Reviewing a nanobody against an acidic, helical face of an anti-sigma factor

A lone lysine sits among aspartates and glutamates on the helical face of the target considered here, with a greasy patch close by. The target is an anti-sigma factor from Actinomycetota, a protein of the kind that holds a sigma factor back from starting transcription; the sequence may be one domain of it. The binder is a nanobody, a single antibody domain that usually meets its target through three loops, CDR1, CDR2 and CDR3. Every structure and every verdict below is computed; nobody has measured binding. Both chains are numbered sequentially as shown.

Target sequence: MIGDGEQVRLVMPATPELLRVARLTAAGLASRLGFSFDEVEDVKIAVDELCFALVGTKGREGTLTLVYQLQADSLVIEGTGGFPGQDVRATTGELSTLILSAVVDSHEVTDGDGTVRFKLTKRRSPRP
Starting nanobody: EVQLVESGGGLVQAGGSLRLSCVASGINISDNALAWYRQPPGNERDWVATIIRSYTLYADSVKGRFTVSRDNAKNTLYLQMNSLEPEDTATYYCWDRNNRIWGQGTLVTVSS

The two are predicted to dock like this:
Amino acid sequence: MIGDGEQVRLVMPATPELLRVARLTAAGLASRLGFSFDEVEDVKIAVDELCFALVGTKGREGTLTLVYQLQADSLVIEGTGGFPGQDVRATTGELSTLILSAVVDSHEVTDGDGTVRFKLTKRRSPRP
Amino acid sequence: EVQLVESGGGLVQAGGSLRLSCVASGINISDNALAWYRQPPGNERDWVATIIRSYTLYADSVKGRFTVSRDNAKNTLYLQMNSLEPEDTATYYCWDRNNRIWGQGTLVTVSS
């Protein structure tokens, strides 16, 4: 059993080629928290959607920071894109919003002062 | 090598039906977020439908007329298109969101 309040922090260049590291980290942590196979896949989908919302399909000059918070029955993932000197606005389109609503319990995307952020929460289904 | 190959396009009269196929190789589509997009002549690609495991999502313009599905044994994504309208005329592409790979497209022409 993983203890409450554990945190994993990942810092990487904001490039699309490295987003698989963010996805696989989420999968491993969700699996350790006892998420079902489908729930682990849902987390992977959400991480991809939100990370692409931040870094774009071509990537950006700057860094992507991910903080994974392991809670008793949920995984909270916060992403922050630091893109100095760039006017970056993070938006989720209609498709991305529909996908995220289907696969996680909550999500949000915000931007300001050269920083773009997301937060997602996925709860584990109760076990018998 | 990862490849997506669409087929099943053609000429059909308004009110008709058509089933598109997208055969995947080098990936297992049951694990991926897959989508259909379409590009009407002279226009941008528009999202049509997405399938993520058991979840299916549709653009408002096709809800109730189109159905996305997959057959894991054949590693194939389908788009069943019913009650076709001339506005559905487009080149249809399948898209693997996980690998960011497009197929080559298949042309659907709906005549009145």

The lysine is Lys44. Around it lie the target's Asp38, Glu41, Asp42, Asp48 and Glu49, and the greasy patch includes Ile45, Leu95, Leu98, Ile99, Ala102 and Val103. The model does not place the starting nanobody reliably against the target, so its contacts cannot be read with any trust. Each step below edits the best design so far and is compared with it.

The first step is Y55W, in CDR2. It swaps one large aromatic side chain for a larger one that lacks the tyrosine hydroxyl. What Tyr55 touches at this stage is unknown. The edit is disfavored by the calculation, and the start is kept. The new design has no trustworthy placement either, so the contacts offer no explanation.

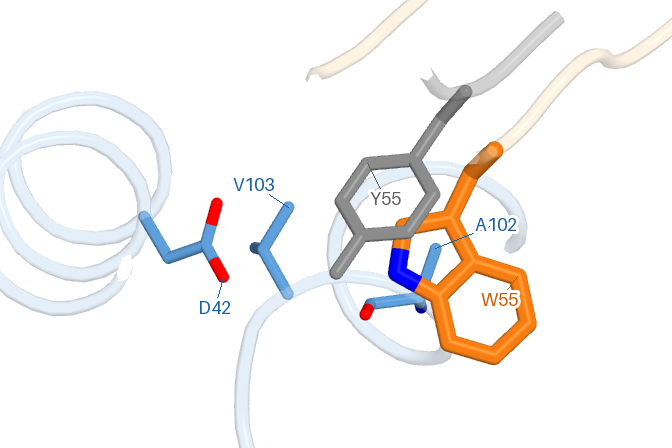
Y55W in close-up, with the old side chain in gray, the new one in orange and the target's Asp42, Ala102 and Val103 in blue. The close-ups each come from a single predicted structure, whose polar contacts are dashed; a bond that most other predictions lack is treated as absent in the text.

The next step combines Y55F/L57W in CDR2 with R100Q in CDR3. Together they remove a hydroxyl, enlarge a greasy side chain and remove a positive charge. The old contacts are again unreadable. Predicted binding is weaker, and the start stays in place. With three edits made at once and no dependable model, the loss cannot be assigned to any one of them.

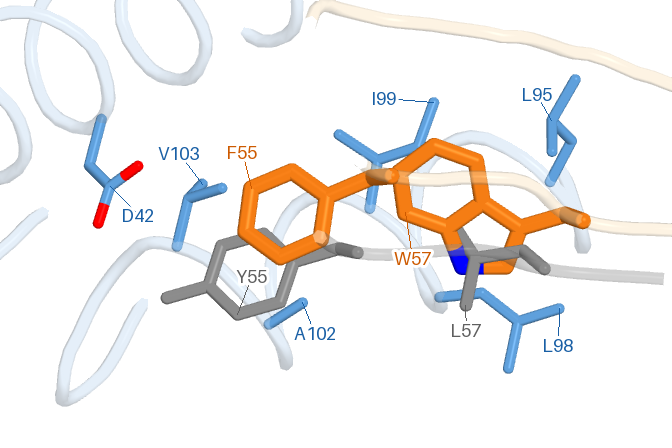
Y55F and L57W, shown with the target's Asp42, Leu95, Leu98, Ile99, Ala102 and Val103.

R97T follows, in CDR3. It trades a long, positively charged side chain for a short, neutral one, and there is still no reliable view of what Arg97 meets. The calculation disfavors the edit, so the start remains the best design so far. No contacts can be compared, but losing a positive charge opposite such an acidic surface is a plausible cost.

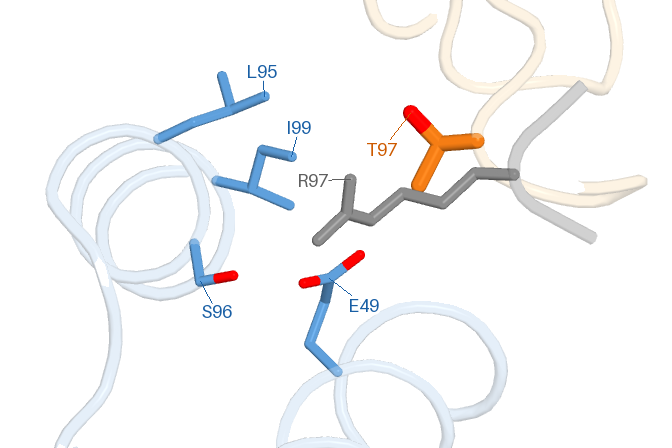
R97T, shown with the target's Glu49, Leu95, Ser96 and Ile99.

Another CDR2 step makes T50S/R53K/L57D together. Thr50 loses a methyl group, Arg53 keeps its charge in a different shape, and Leu57 gives up its greasy side chain for an acid. Their starting contacts are unknown. Predicted binding is weaker, and the start is kept. An added acid seems a poor match for an acidic, greasy face, but the three edits are not separated, so that remains a suspicion.

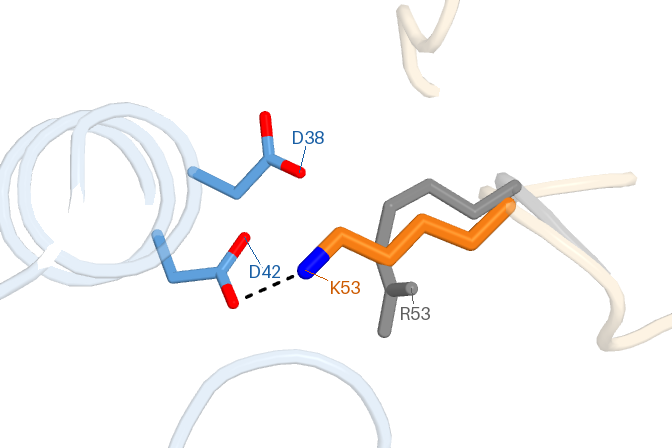
R53K, with the earlier binder laid onto the new pose and the target's Asp38 and Asp42 drawn.

L57F changes the same CDR2 position on its own, replacing a branched greasy side chain with an aromatic one. Leu57 has no contacts that can be trusted beforehand. This edit is favored by the calculation and becomes the best design so far. The model now settles into a readable placement, where Phe57 lies against the target's Leu95, Leu98, Ile99 and Ala102. A broad, nonpolar ring probably suits that greasy patch.

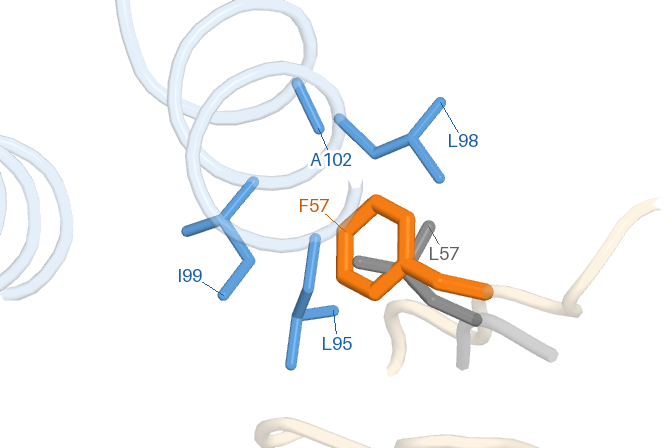
L57F, shown with the target's Leu95, Leu98, Ile99 and Ala102.

Y58I, still in CDR2, replaces a polar aromatic side chain with a smaller aliphatic one. In the current model Tyr58 makes only a marginal contact with the target's Leu98. Predicted binding is essentially unchanged, and the edit is not carried forward. Ile58 has no lasting contact with the target, which fits a position that contributes little to begin with.

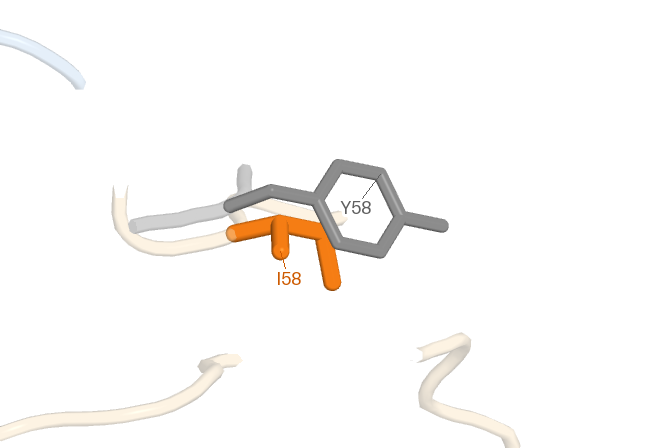
Y58I, with no target residue close enough to be drawn.

R53A cuts a long, charged CDR2 side chain down to a methyl group. Arg53 lies along the target's Asp38 and forms salt bridges with both Asp38 and Asp42. The calculation disfavors the change, so Arg53 stays. Ala53 keeps only a slight touch on Ile45. The likely reason is the lost charge, since alanine cannot pair with either aspartate.

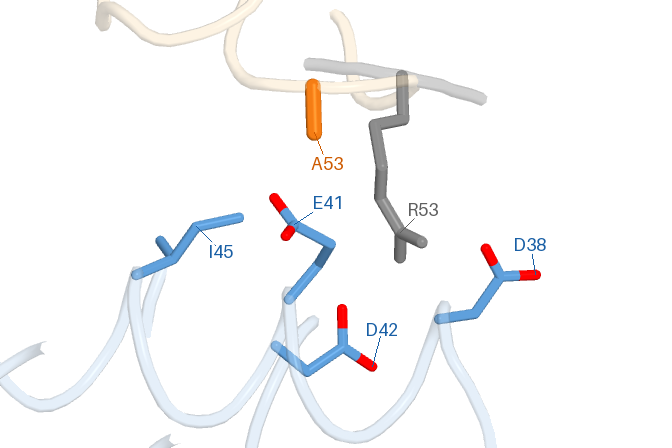
R53A, shown with the target's Asp38, Glu41, Asp42 and Ile45.

R97I returns to CDR3 and puts a greasy side chain where a positive one stood. With the placement now readable, Arg97 is seen to form a salt bridge with the target's Glu49. Predicted binding is much weaker, and Arg97 is kept. The model also loses its reliable placement, so no new contacts can be read. Isoleucine cannot answer the charge on Glu49, which probably accounts for part of the loss and would fit the result for R97T as well.

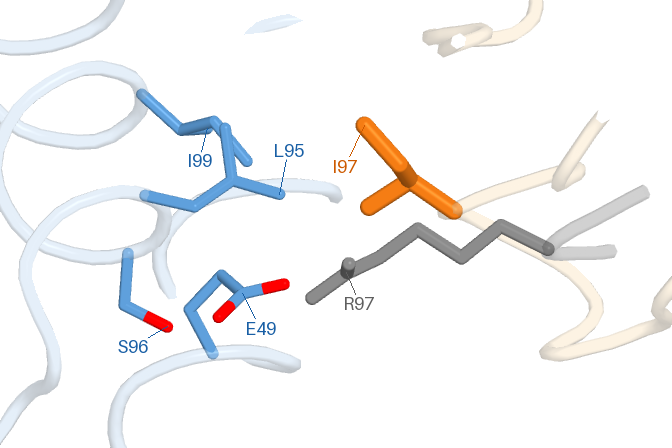
R97I, shown with the target's Glu49, Leu95, Ser96 and Ile99.

R53N tries a polar but uncharged side chain in place of the CDR2 arginine that pairs with the target's Asp38 and Asp42. It is disfavored by the calculation, and the best design so far does not change. The placement becomes unreliable again. As with alanine, the missing positive charge is the likeliest cause: polarity alone does not appear to be enough here.

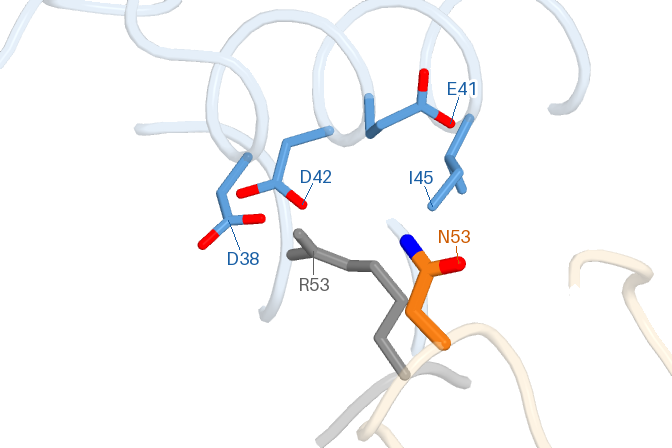
R53N, shown with the target's Asp38, Glu41, Asp42 and Ile45.

Y55G removes a whole CDR2 side chain. Tyr55 makes a hydrogen bond to the target's Asp42 and rests against Asp42, Ala102 and Val103. Predicted binding is weaker without it, and Tyr55 is retained. The new model gives no dependable contacts. Glycine has no side chain to fill the space or reach the aspartate, which is reason enough to expect a loss.

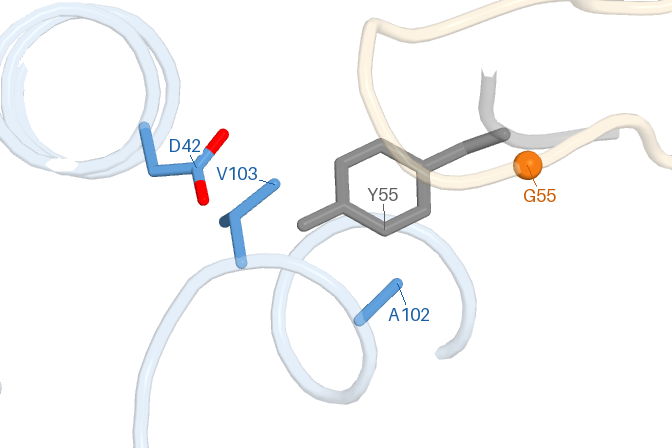
Y55G, shown with the target's Asp42, Ala102 and Val103.

T50Q lengthens a polar side chain at the start of CDR2. Thr50 sits against the target's Leu95. The calculation sees no real difference, and Thr50 stays in the best design so far. Gln50 rests on the same leucine, so the contact is preserved, and the extra amide brings no visible new partner.

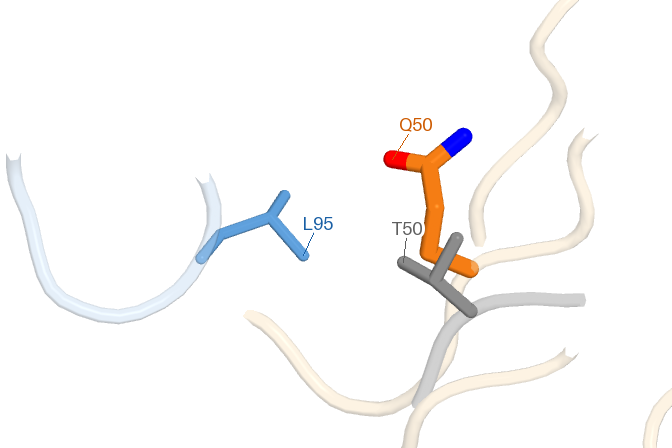
T50Q, shown with the target's Leu95.

I52W places a bulky aromatic side chain in the middle of CDR2. Ile52 nestles against the target's Ile45 and Ile99. Predicted binding is much weaker, and the edit is dropped. No trustworthy placement survives to show where Trp52 would go. Its size is the probable problem, as tryptophan is far larger than the isoleucine that fits between those two residues.

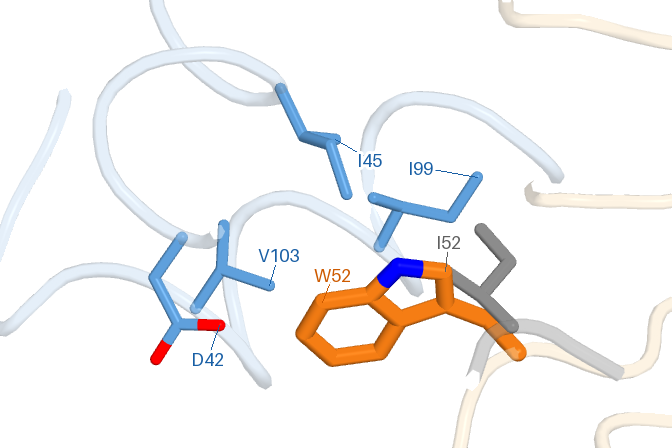
I52W, shown with the target's Asp42, Ile45, Ile99 and Val103.

F57M exchanges the CDR2 aromatic ring for a flexible greasy chain. Phe57 covers the target's Leu95, Leu98, Ile99 and Ala102. The calculation strongly disfavors the edit, so Phe57 is kept. The placement becomes unreliable, and no contacts can be compared. Methionine is also nonpolar, so greasiness alone does not seem to satisfy this position; the flat aromatic ring may be what matters.

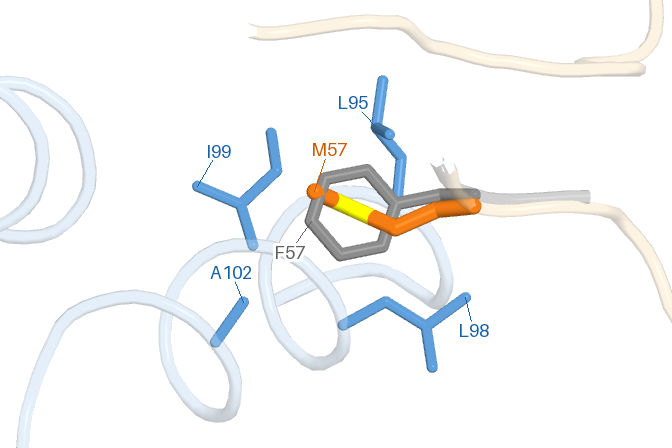
F57M, shown with the target's Leu95, Leu98, Ile99 and Ala102.

R100M, in CDR3, replaces a positive charge with a flexible, nonpolar side chain. Arg100 has no lasting contact with the target. The edit is favored by the calculation and becomes the best design so far. Met100 makes no steady contact either. Elsewhere, Tyr55 gains a contact with the target's Ile45, while Arg53 gives up its salt bridge with Asp42. These changes do not clearly explain the gain.

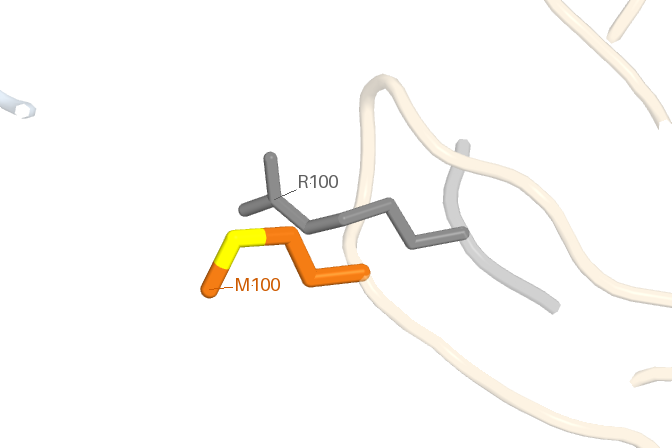
R100M, with no target residue close enough to be drawn.

A combined step makes N32H in CDR1 and T50V/S54R in CDR2. Asn32 and Ser54 have no steady contact with the target, while Thr50 rests on Leu95. Predicted binding is much stronger, and all three edits are carried forward. Arg54 now lies along Asp38 and forms salt bridges with Asp38 and Asp42. Val50 stays on Leu95, and His32 still touches nothing steadily. Arg53 shifts toward Ile45 and gives up its bridge to Asp38, ending up close to Lys44, whose like charge is unwelcome; Phe57 loses its contact with Leu95. The added positive charge at position 54 is the most visible candidate for the gain, but no variant isolates it.

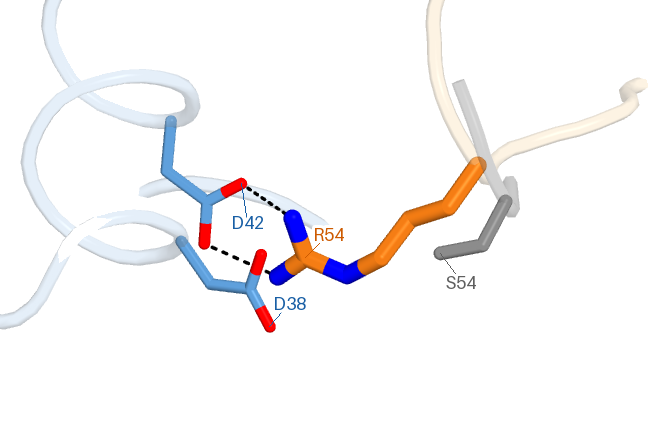
S54R, shown with the target's Asp38 and Asp42.

R53K/R54I/F57L changes three CDR2 side chains at once. Before the step, Arg53 pairs with the target's Glu41 and rests on Ile45, though close to Lys44; Arg54 pairs with Asp38 and Asp42; and Phe57 covers Leu98, Ile99 and Ala102. The calculation strongly disfavors the combination, and the best design so far stands. Lys53 bridges to Asp42, hydrogen-bonds to the backbone of Asp38 and rests on Glu41 and Ile45. Ile54 has no steady contact, Leu57 no longer reaches Ala102, and Tyr55 loses Ile45. One fewer positive charge on an acidic face is a likely part of the cost, but the edits cannot be told apart.

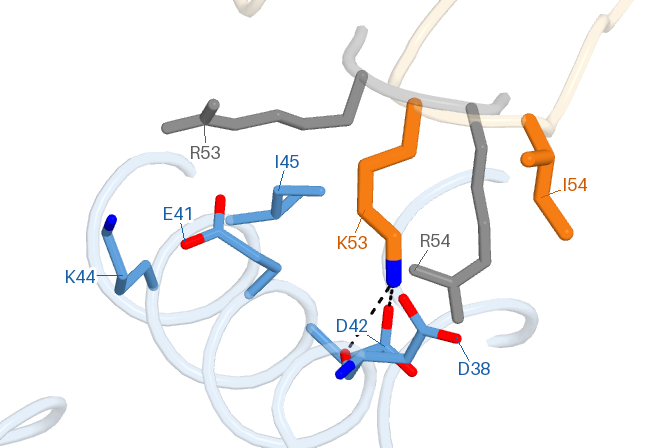
R53K and R54I, shown with the target's Asp38, Glu41, Asp42, Lys44 and Ile45.

The overall best is therefore the design carrying L57F, R100M, N32H, T50V and S54R. It is predicted to bind much more strongly than the start, and its modelled placement deserves moderate confidence.

Final nanobody: EVQLVESGGGLVQAGGSLRLSCVASGINISDHALAWYRQPPGNERDWVAVIIRRYTFYADSVKGRFTVSRDNAKNTLYLQMNSLEPEDTATYYCWDRNNMIWGQGTLVTVSS

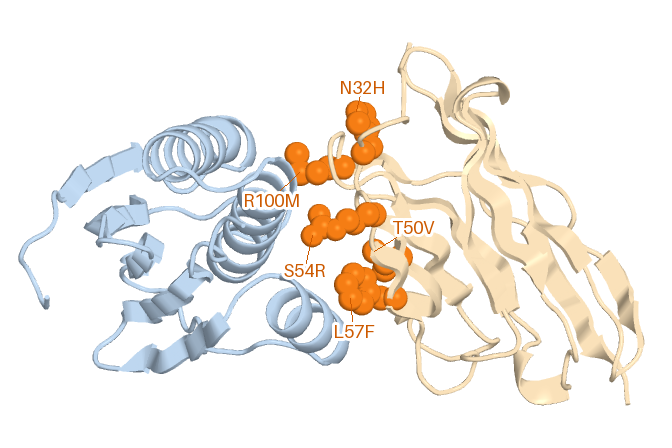
The whole modelled complex, with the target in pale blue, the binder in pale orange and the side chains that differ from the start as orange spheres.

What this target wants, as far as the predictions show, is a CDR2 that is both greasy and positively charged. Position 57 favors phenylalanine against Leu98, Ile99 and Ala102; methionine fares much worse, and tryptophan, aspartate and a return to leucine appear only in losing combinations. Position 52 favors isoleucine, in contact with Ile45 and Ile99, over bulky tryptophan. Position 55 favors tyrosine, which joins a hydrogen bond to Asp42 with greasy contacts; tryptophan and glycine both lose, and phenylalanine loses in company.

Positive charge is the other need. Arginine at 53 outperforms alanine and asparagine, although both were tried before Arg54 arrived, and lysine there is untested on its own. Arginine at 54 looks valuable beside Asp38 and Asp42, but its evidence comes only from combined edits. In CDR3, Arg97 faces Glu49, and neither threonine nor isoleucine replaces it well. Met100 is favored for reasons the contacts leave open, though it touches the target's Thr57 in the final model.

Positions 50 and 58 look more tolerant: glutamine at 50 and isoleucine at 58 change little. The framework also takes part, with Trp47 resting on Glu94, Leu95 and Leu98. The predictions advise against giving up positive charge opposite the acids, or forcing bulk in at position 52. Two spots merit caution because like charges sit close together: Arg53 near Lys44, and the binder's Asp60 near the target's Glu94, where no edit has been tried.